The target was phosphopantetheine adenylyltransferase from Bacillota.

Target sequence: MKVIYAGSFDPVTNGHLDIIKRAKDIFGEVIVAVLKNTKKNSLFTVEERLDLLREVLKDEDNIEIDSFEGLLVDYARSKNCTTIVRGLRSAGDYLNEYSLAMANMHYKDGVETVFLLGSNTHLFVSSTLAKEVAVFDGDLSLFVPDIVGKAMKEKLGGKQ

Starting minibinder: MSEEEELVARIRELAKKFEEKPSEELLKELGELVSEFEEKFPDSPYKIWAIVKGGNLSFKIKN

Modelled complex:
């Protein structure tokens, strides 16, 4: 079954990779979809984010790397895919998703959402934290693959 | 039974109970067990996910 895992991936993190690999193991095929956006203070361009994803996932089969703009549900339909994956940050997020389901706040357009909880839930806190660590030339190895960390430091570190 | 198999068996039991009679109390316990499982056994052949369908949350376990 083919599923979509969408996000900014600015940049891709170890938390994202955990979810991607779990989704592949469960469902068989994963589209990793980079959302184009024009108003966010992004660290990497869309093409740079795609290139980093291609590099860190180069040894994985059954993964498609793509970008899109507009509504995720429209993109999912264009890919003939009815299942979207979301990664949870902690066990507490199940309660939030349950509350949203009872309030009928989830998508209803024939697209289903599945939720995965990874082994490193605190690392899902943000690409924002990884960016802060990179600005202060800190140790990124807990947050991102080495090639991604190098790219972050080149963008943020001493490139003056 | 191994710790992995015991944990999966408990998760299956609570997932079934939650599907039959949802409650926040069951969901908290189930969420804590899933979190423990994913932390302790990240390479397990047992795969766990949640799904929202028709205003309901349910848990799936596959081996």
């Amino acid at each position: 079954m083919k599923v979509i895992y969408a996000g900014s991936f600015d940049p891709v993190t170890n938390g994202h990779l955990d979810i991607i690999k779990r989704a592949k193991d469960i469902f068989g095929e994963v589209i990793v979809a980079v959302l184009k956006n024009t108003k966010k203070n992004s660290l990497f361009t869309v093409e740079e984010r795609l290139d980093l994803l291609r590099e860190v996932l180069k040894d994985e089969d059954n993964i498609e790397i793509d970008s899109f703009e507009g509504l995720l549900v429209d993109y999912a339909r264009s890919k003939n895919c009815t299942t979207i994956v979301r990664g949870l940050r902690s066990a507490g997020d199940y309660l939030n998703e349950y509350s949203l389901a009872m309030a009928n706040m989830h998508y209803k357009d024939g697209v289903e959402t599945v939720f995965l909880l990874g082994s490193n839930t605190h690392l899902f806190v943000s690409s924002t934290l990884a960016k802060e660590v990179a600005v202060f030339d800190g140790d990124l190895s807990l947050f991102v693959p080495d090639i991604v960390g190098k790219a972050m430091k080149e963008k943020l570190g001493g490139k003056q | 039974m191994s710790e992995e198999e015991e944990l999966v068996a408990r998760i299956r039991e609570l997932a079934k109970k939650f599907e039959e009679k949802p409650s926040e109390e069951l969901l908290k316990e189930l969420g804590e067990l899933v979190s423990e499982f994913e932390e302790k056994f990240p390479d397990s052949p047992y795969k766990i996910w949640a799904i929202v369908k028709g205003g309901n949350l349910s848990f799936k376990i596959k081996n």

All structures and outcomes described here were computed, and none rests on a measurement of binding.

## Variant 1: L27M

The first change, L27M in the binder's second helix, reduced predicted binding. The leucine had rested against target Y94, L95 and Y98, whereas methionine kept only Y94. Elsewhere, binder K47, V52 and L57 lost touch with target D25, H106 and F115, respectively. The longer, unbranched side chain may have fitted this patch poorly and shifted the binder. The starting design remained the template.

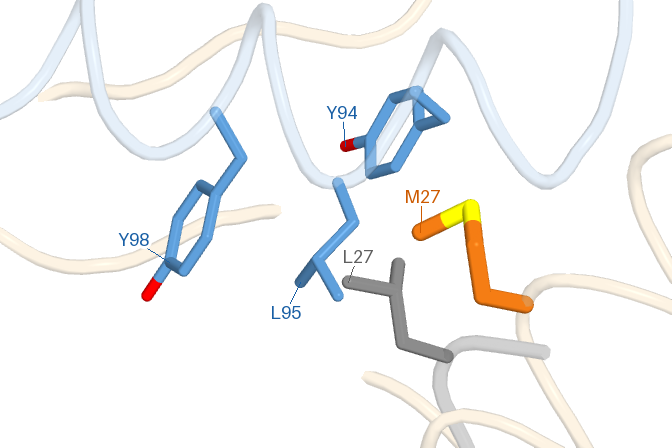
L27M beside target Y94, L95 and Y98, with the old side chain in gray, the new one in orange and target residues in blue. Here and below, any dashes link polar atoms that lie close in one sampled model; the text goes by what most predictions agree on, which may be fewer bonds.

## Variant 2: L27V

With L27V at the same position, predicted affinity was higher. Valine still reached target Y94, L95 and Y98, and binder S35, two turns along, now met target A91. A compact, branched side chain may have let the helix settle closer while still covering the hydrophobic patch. This variant became the template.

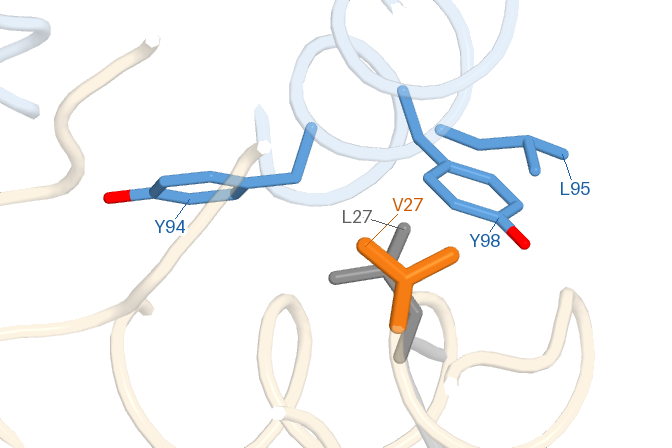
L27V with target Y94, L95 and Y98.

## Variant 3: F59R

F59R, in the binder's second strand, was predicted to be strongly deleterious. The phenylalanine had lain against target Y94. With arginine, the binder could not be placed reliably, so there were no new contacts to interpret. Putting a charge where an aromatic ring had been sheltered was probably costly, and the template kept F59.

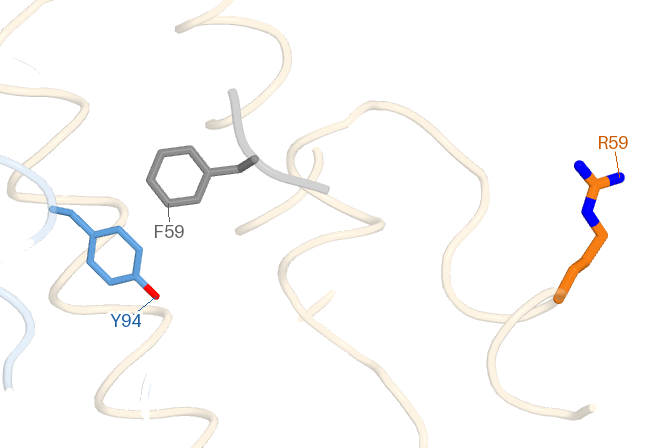
F59R near target Y94, with the variant laid onto the template's pose.

## Variant 4: V34L

The predicted effect of V34L, in the second helix, was negative. Both side chains touched target Y94, but with leucine the neighbouring binder S35 no longer met target A91. The extra bulk may have propped this part of the helix away from the target. Valine was retained.

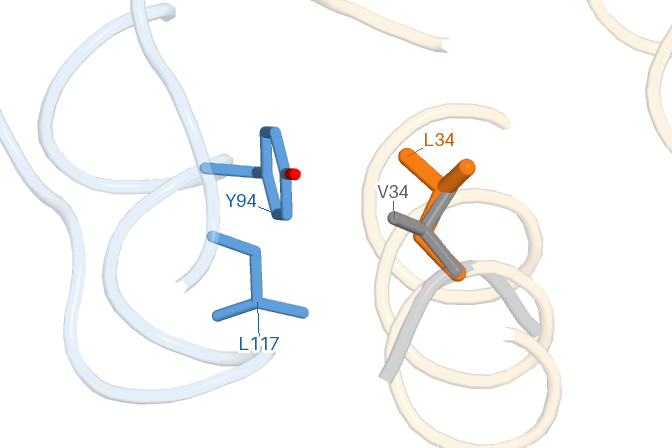
V34L alongside target Y94 and L117.

## Variant 5: W49F

W49F, in the first strand, left predicted binding essentially unchanged. Phenylalanine kept the tryptophan's contacts with target I26, F27 and V114 and added L116. Binder K62 gained a hydrogen bond to the backbone of target I26, while binder V52 lost target H106. Either aromatic ring seemed able to cover this hydrophobic surface, suggesting that the indole nitrogen mattered little. The template kept W49.

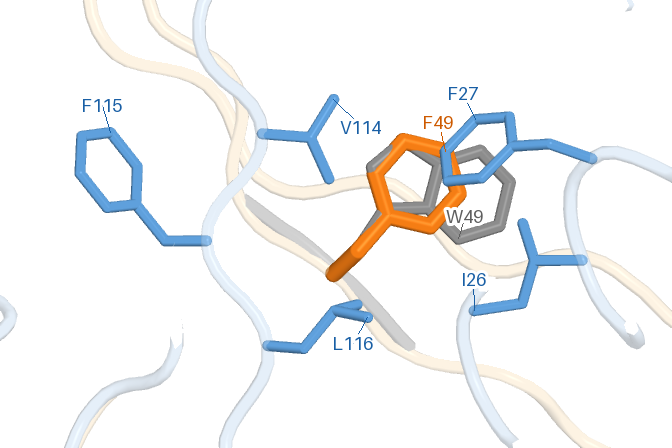
W49F among target I26, F27, V114, F115 and L116.

## Variant 6: K47E

Reversing a first-strand charge with K47E made predicted affinity much lower. In the template, the lysine formed a salt bridge with target D25, hydrogen-bonded to that residue's backbone and leaned on target I26. The variant had no dependable binding position. Glutamate could not donate that hydrogen bond and would have faced another carboxylate, which plausibly explained the loss. The change was dropped.

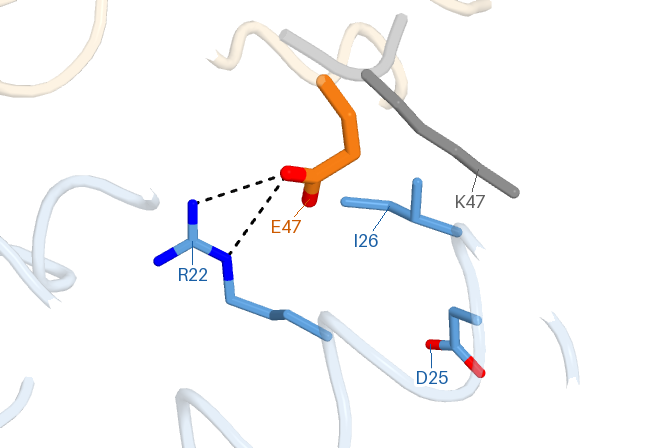
K47E with target R22, D25 and I26.

## Variant 7: K28N

K28N, in the second helix, was predicted to be neutral. Asparagine touched target L95 as the lysine had, although binder S35 lost its contact with target A91. Neither the lysine's charge nor its length appeared important here. The result also suggested that losing the S35 contact was not enough by itself to explain V34L. The template stayed as it was.

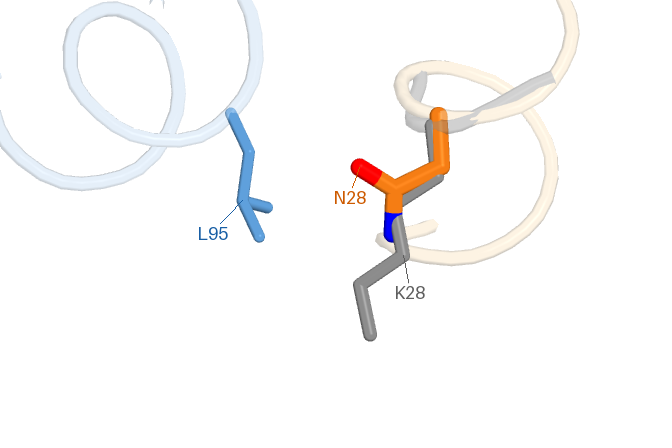
K28N next to target L95.

## Variant 8: E32Q

Predicted binding was unchanged by E32Q, a turn further along the same helix. The glutamate had only grazed target A91, and glutamine did likewise. With so little contact, exchanging a carboxylate for a similarly sized amide presumably made little difference to the target. The change was not carried forward.

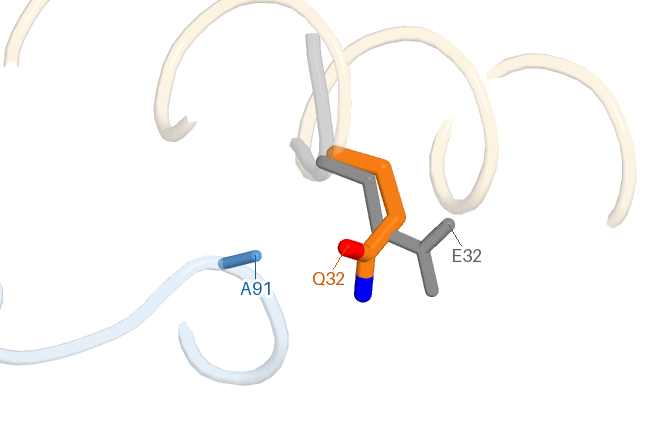
E32Q beside target A91.

## Variant 9: V52L

V52L, in the first strand, improved predicted binding. Like valine, leucine sat against target A101, H106 and F115, and its backbone stayed hydrogen-bonded to that of target T113. Since the partners were identical, the contacts alone did not explain the gain, though the larger side chain may have filled the space more completely. The template now carried L27V and V52L.

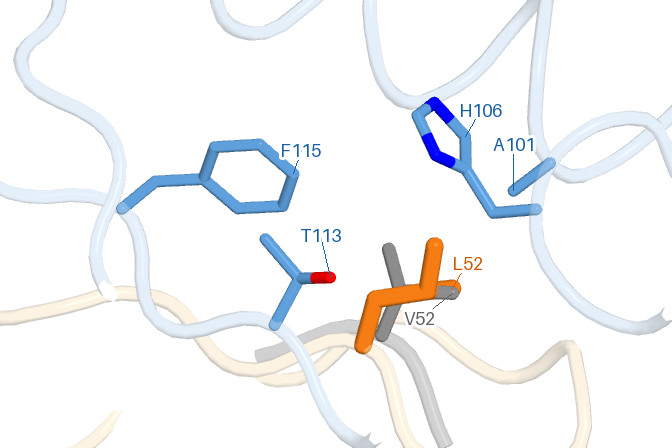
V52L among target A101, H106, T113 and F115.

## Variant 10: A50E

A50E, also in the first strand, was expected to hurt binding severely. The alanine had been tucked against target Y94 and F115, with a hydrogen bond joining its backbone to that of F115. No convincing complex emerged with glutamate. A larger, charged group probably could not fit beside those rings without disturbing the pairing of binder and target strands. Alanine stayed.

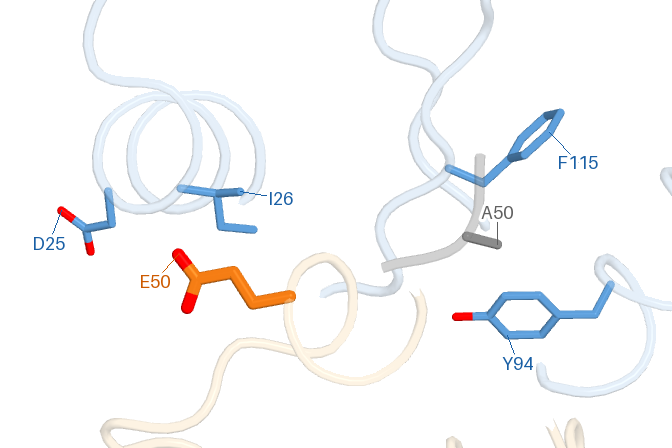
A50E superimposed on the template's pose, with target D25, I26, Y94 and F115.

## Variant 11: E38R

In the second helix, E38R had a large negative predicted effect. The glutamate had formed a salt bridge with target R22, and arginine instead brought a positive charge close to it. Although the new side chain touched target L117, binder P22 lost target Y98 and binder S35 lost target A91. Repulsion, perhaps compounded by bulk, seemed to disturb the wider interface, and the change was discarded.

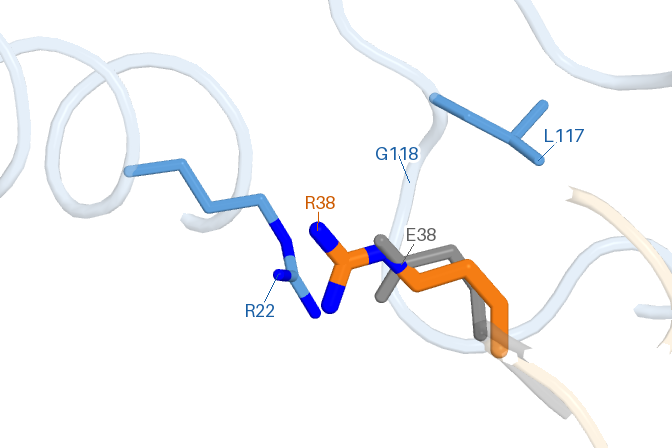
E38R with target R22, L117 and G118.

## Variant 12: E38N

With an uncharged replacement at that position, E38N, predicted affinity was about the same as the template's. The salt bridge to target R22 gave way to a hydrogen bond with the backbone of target L117. Binder K47 gained packing against target D25, while binder S35 lost target A91. The salt bridge thus looked replaceable, and the arginine's penalty probably reflected more than its loss. E38 remained in the template.

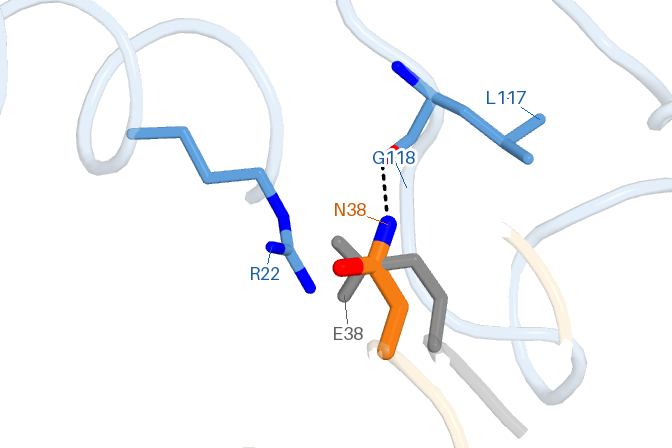
E38N with target R22, L117 and G118.

## Variant 13: V27A

Trimming the second helix's valine with V27A sharply reduced predicted binding. Alanine still touched target L95 and Y98 but no longer reached Y94. Taken with the earlier variants, this suggested a narrow preference in size and shape: leucine and valine spanned the whole patch, with valine favored, while methionine and alanine each covered only part. Valine was kept.

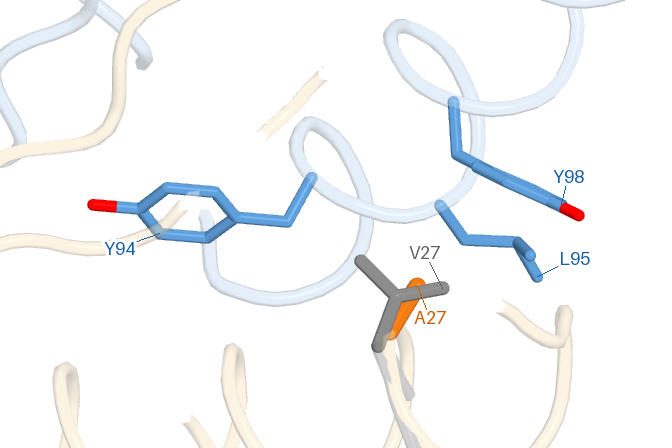
V27A facing target Y94, L95 and Y98.

## Variant 14: G31E

G31E, in the middle of the second helix, was predicted to be highly deleterious. Glycine had only brushed target A91 and Y94. Glutamate pressed against target A91, G92 and Y94 and hydrogen-bonded to the backbone of G92, D93 and Y94. However, binder V34 lost target Y94, and binder S35 lost target A91. The absence of a side chain had probably allowed a close approach that was worth more than the added bonds. The template retained glycine.

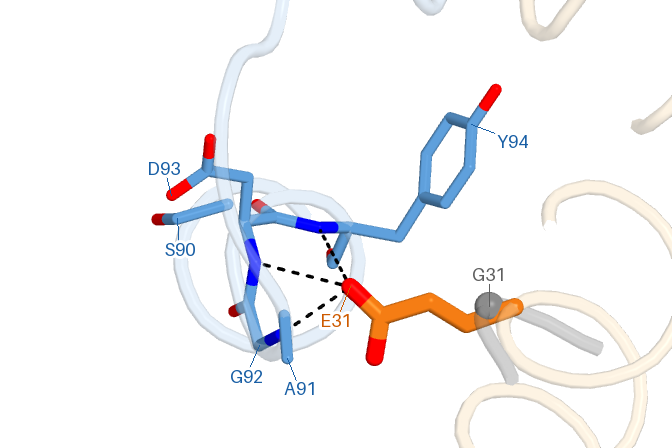
G31E beside target S90, A91, G92, D93 and Y94.

## Variant 15: W49K

Predicted affinity was far lower with W49K in the first strand. In the current template, tryptophan covered target I26, F27, V114 and L116, whereas the lysine variant could not be positioned with any certainty. Given that phenylalanine had been tolerated, this surface appeared to need a broad nonpolar group, which a thin, charged side chain could not supply. W49 stayed.

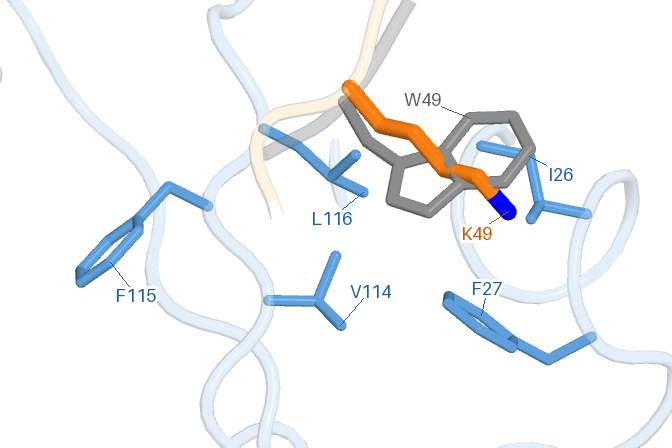
W49K among target I26, F27, V114, F115 and L116.

## Variant 16: L52H

L52H, further along that strand, was expected to hurt binding. Histidine preserved the backbone hydrogen bond to target T113 and the contacts with A101 and F115, but touched target Y107 in place of H106. Its flat, polar ring probably suited this largely hydrophobic site less well than leucine, which was retained.

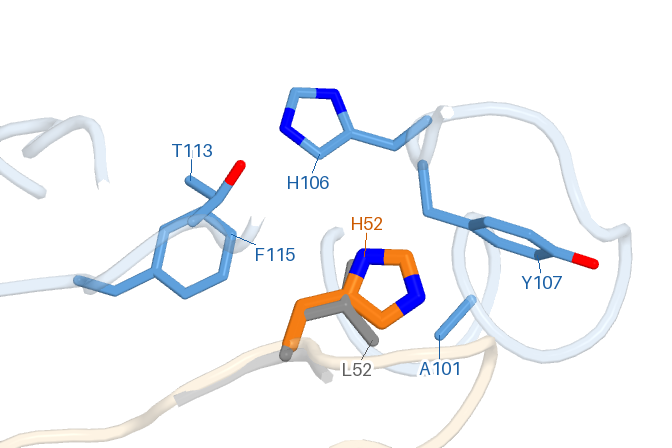
L52H with target A101, H106, Y107, T113 and F115.

## Variant 17: L57M

L57M, in the second strand, was predicted to be beneficial. Methionine maintained the leucine's contacts with target Y98 and F115 and also reached E97. Its longer, flexible chain may have followed the target surface more closely. The same substitution had reduced predicted binding at binder position 27, a reminder that its value depended on the surroundings. L57M joined L27V and V52L in the template.

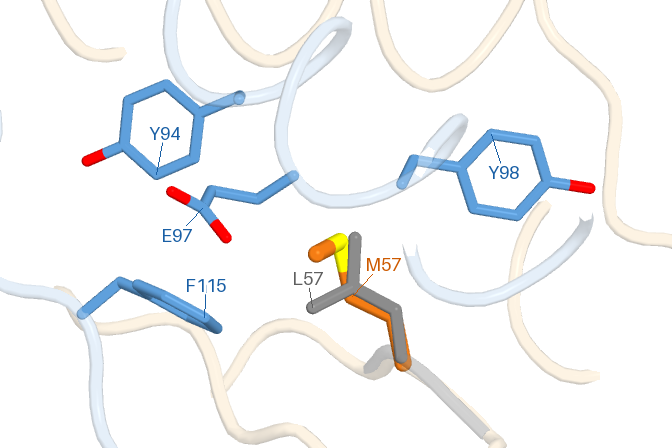
L57M alongside target Y94, E97, Y98 and F115.

## Variant 18: L52A

Shortening the first strand's leucine with L52A had a negative predicted effect. Alanine kept the backbone hydrogen bond to target T113 and still touched F115, but lost A101 and H106. Because the strand pairing survived, the penalty most likely came from leaving the side-chain site underfilled. The template kept L52.

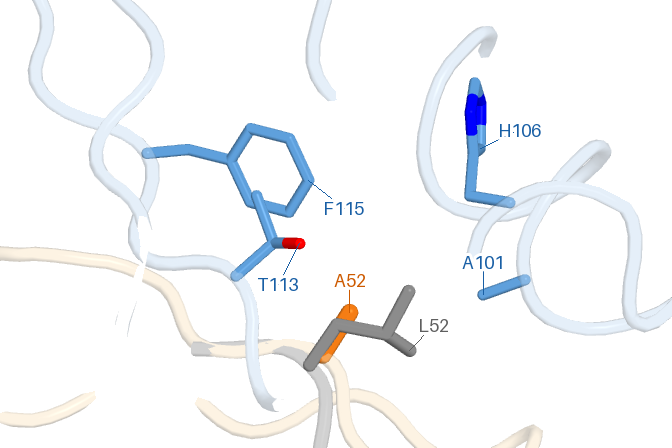
L52A with target A101, H106, T113 and F115.

## Variant 19: S35F

S35F, in the second helix, left predicted binding about the same. Serine had touched only target A91, while phenylalanine spread over S90, A91, L117 and L123. Binder E38 also gained contact with target L117. The contacts did not explain why this broader footprint brought no advantage, and the change was not adopted.

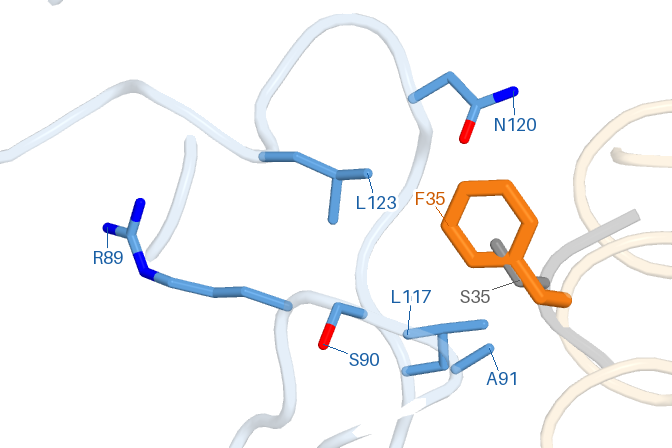
S35F among target R89, S90, A91, L117, N120 and L123.

## The final design

The best design was variant 17, which combined L27V, V52L and L57M. Its predicted binding was greatly improved over the starting design, and its interface was modelled with confidence.

Final sequence: MSEEEELVARIRELAKKFEEKPSEELVKELGELVSEFEEKFPDSPYKIWAILKGGNMSFKIKN

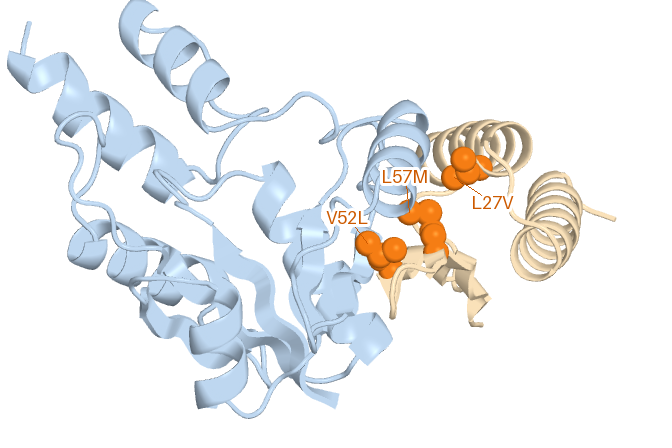
The whole final complex, with the target in pale blue, the binder in pale orange and the side chains that differ from the start as orange spheres.

## What this target wants from a binder

The predictions favored a binder whose first strand paired with the target's, through backbone hydrogen bonds from binder positions 50 and 52 to target F115 and T113. Along that strand, they favored tryptophan or phenylalanine at 49 over target I26, F27, V114 and L116, a small alanine at 50, and leucine at 52 against target A101, H106 and F115. Leucine there did better than valine, histidine or alanine.

Against the target helix bearing Y94, L95 and Y98, the preference was for closely fitted hydrophobic side chains: valine at binder positions 27 and 34, methionine at 57 and phenylalanine at 59, with glycine at 31 apparently leaving room for a close approach. Near the target's charges, the predictions favored lysine at binder 47 by target D25, and glutamate or asparagine at binder 38 by target R22. Binder positions 28, 32 and 35 tolerated the replacements tried.

The changes to avoid, on these predictions, were charged residues at binder positions 31, 49, 50 and 59, like charges facing target R22 or D25, and side chains too long or too short for their hydrophobic sites. Extra contacts did not guarantee higher predicted affinity, and every gain came from exchanging one hydrophobic side chain for another of slightly different size or shape.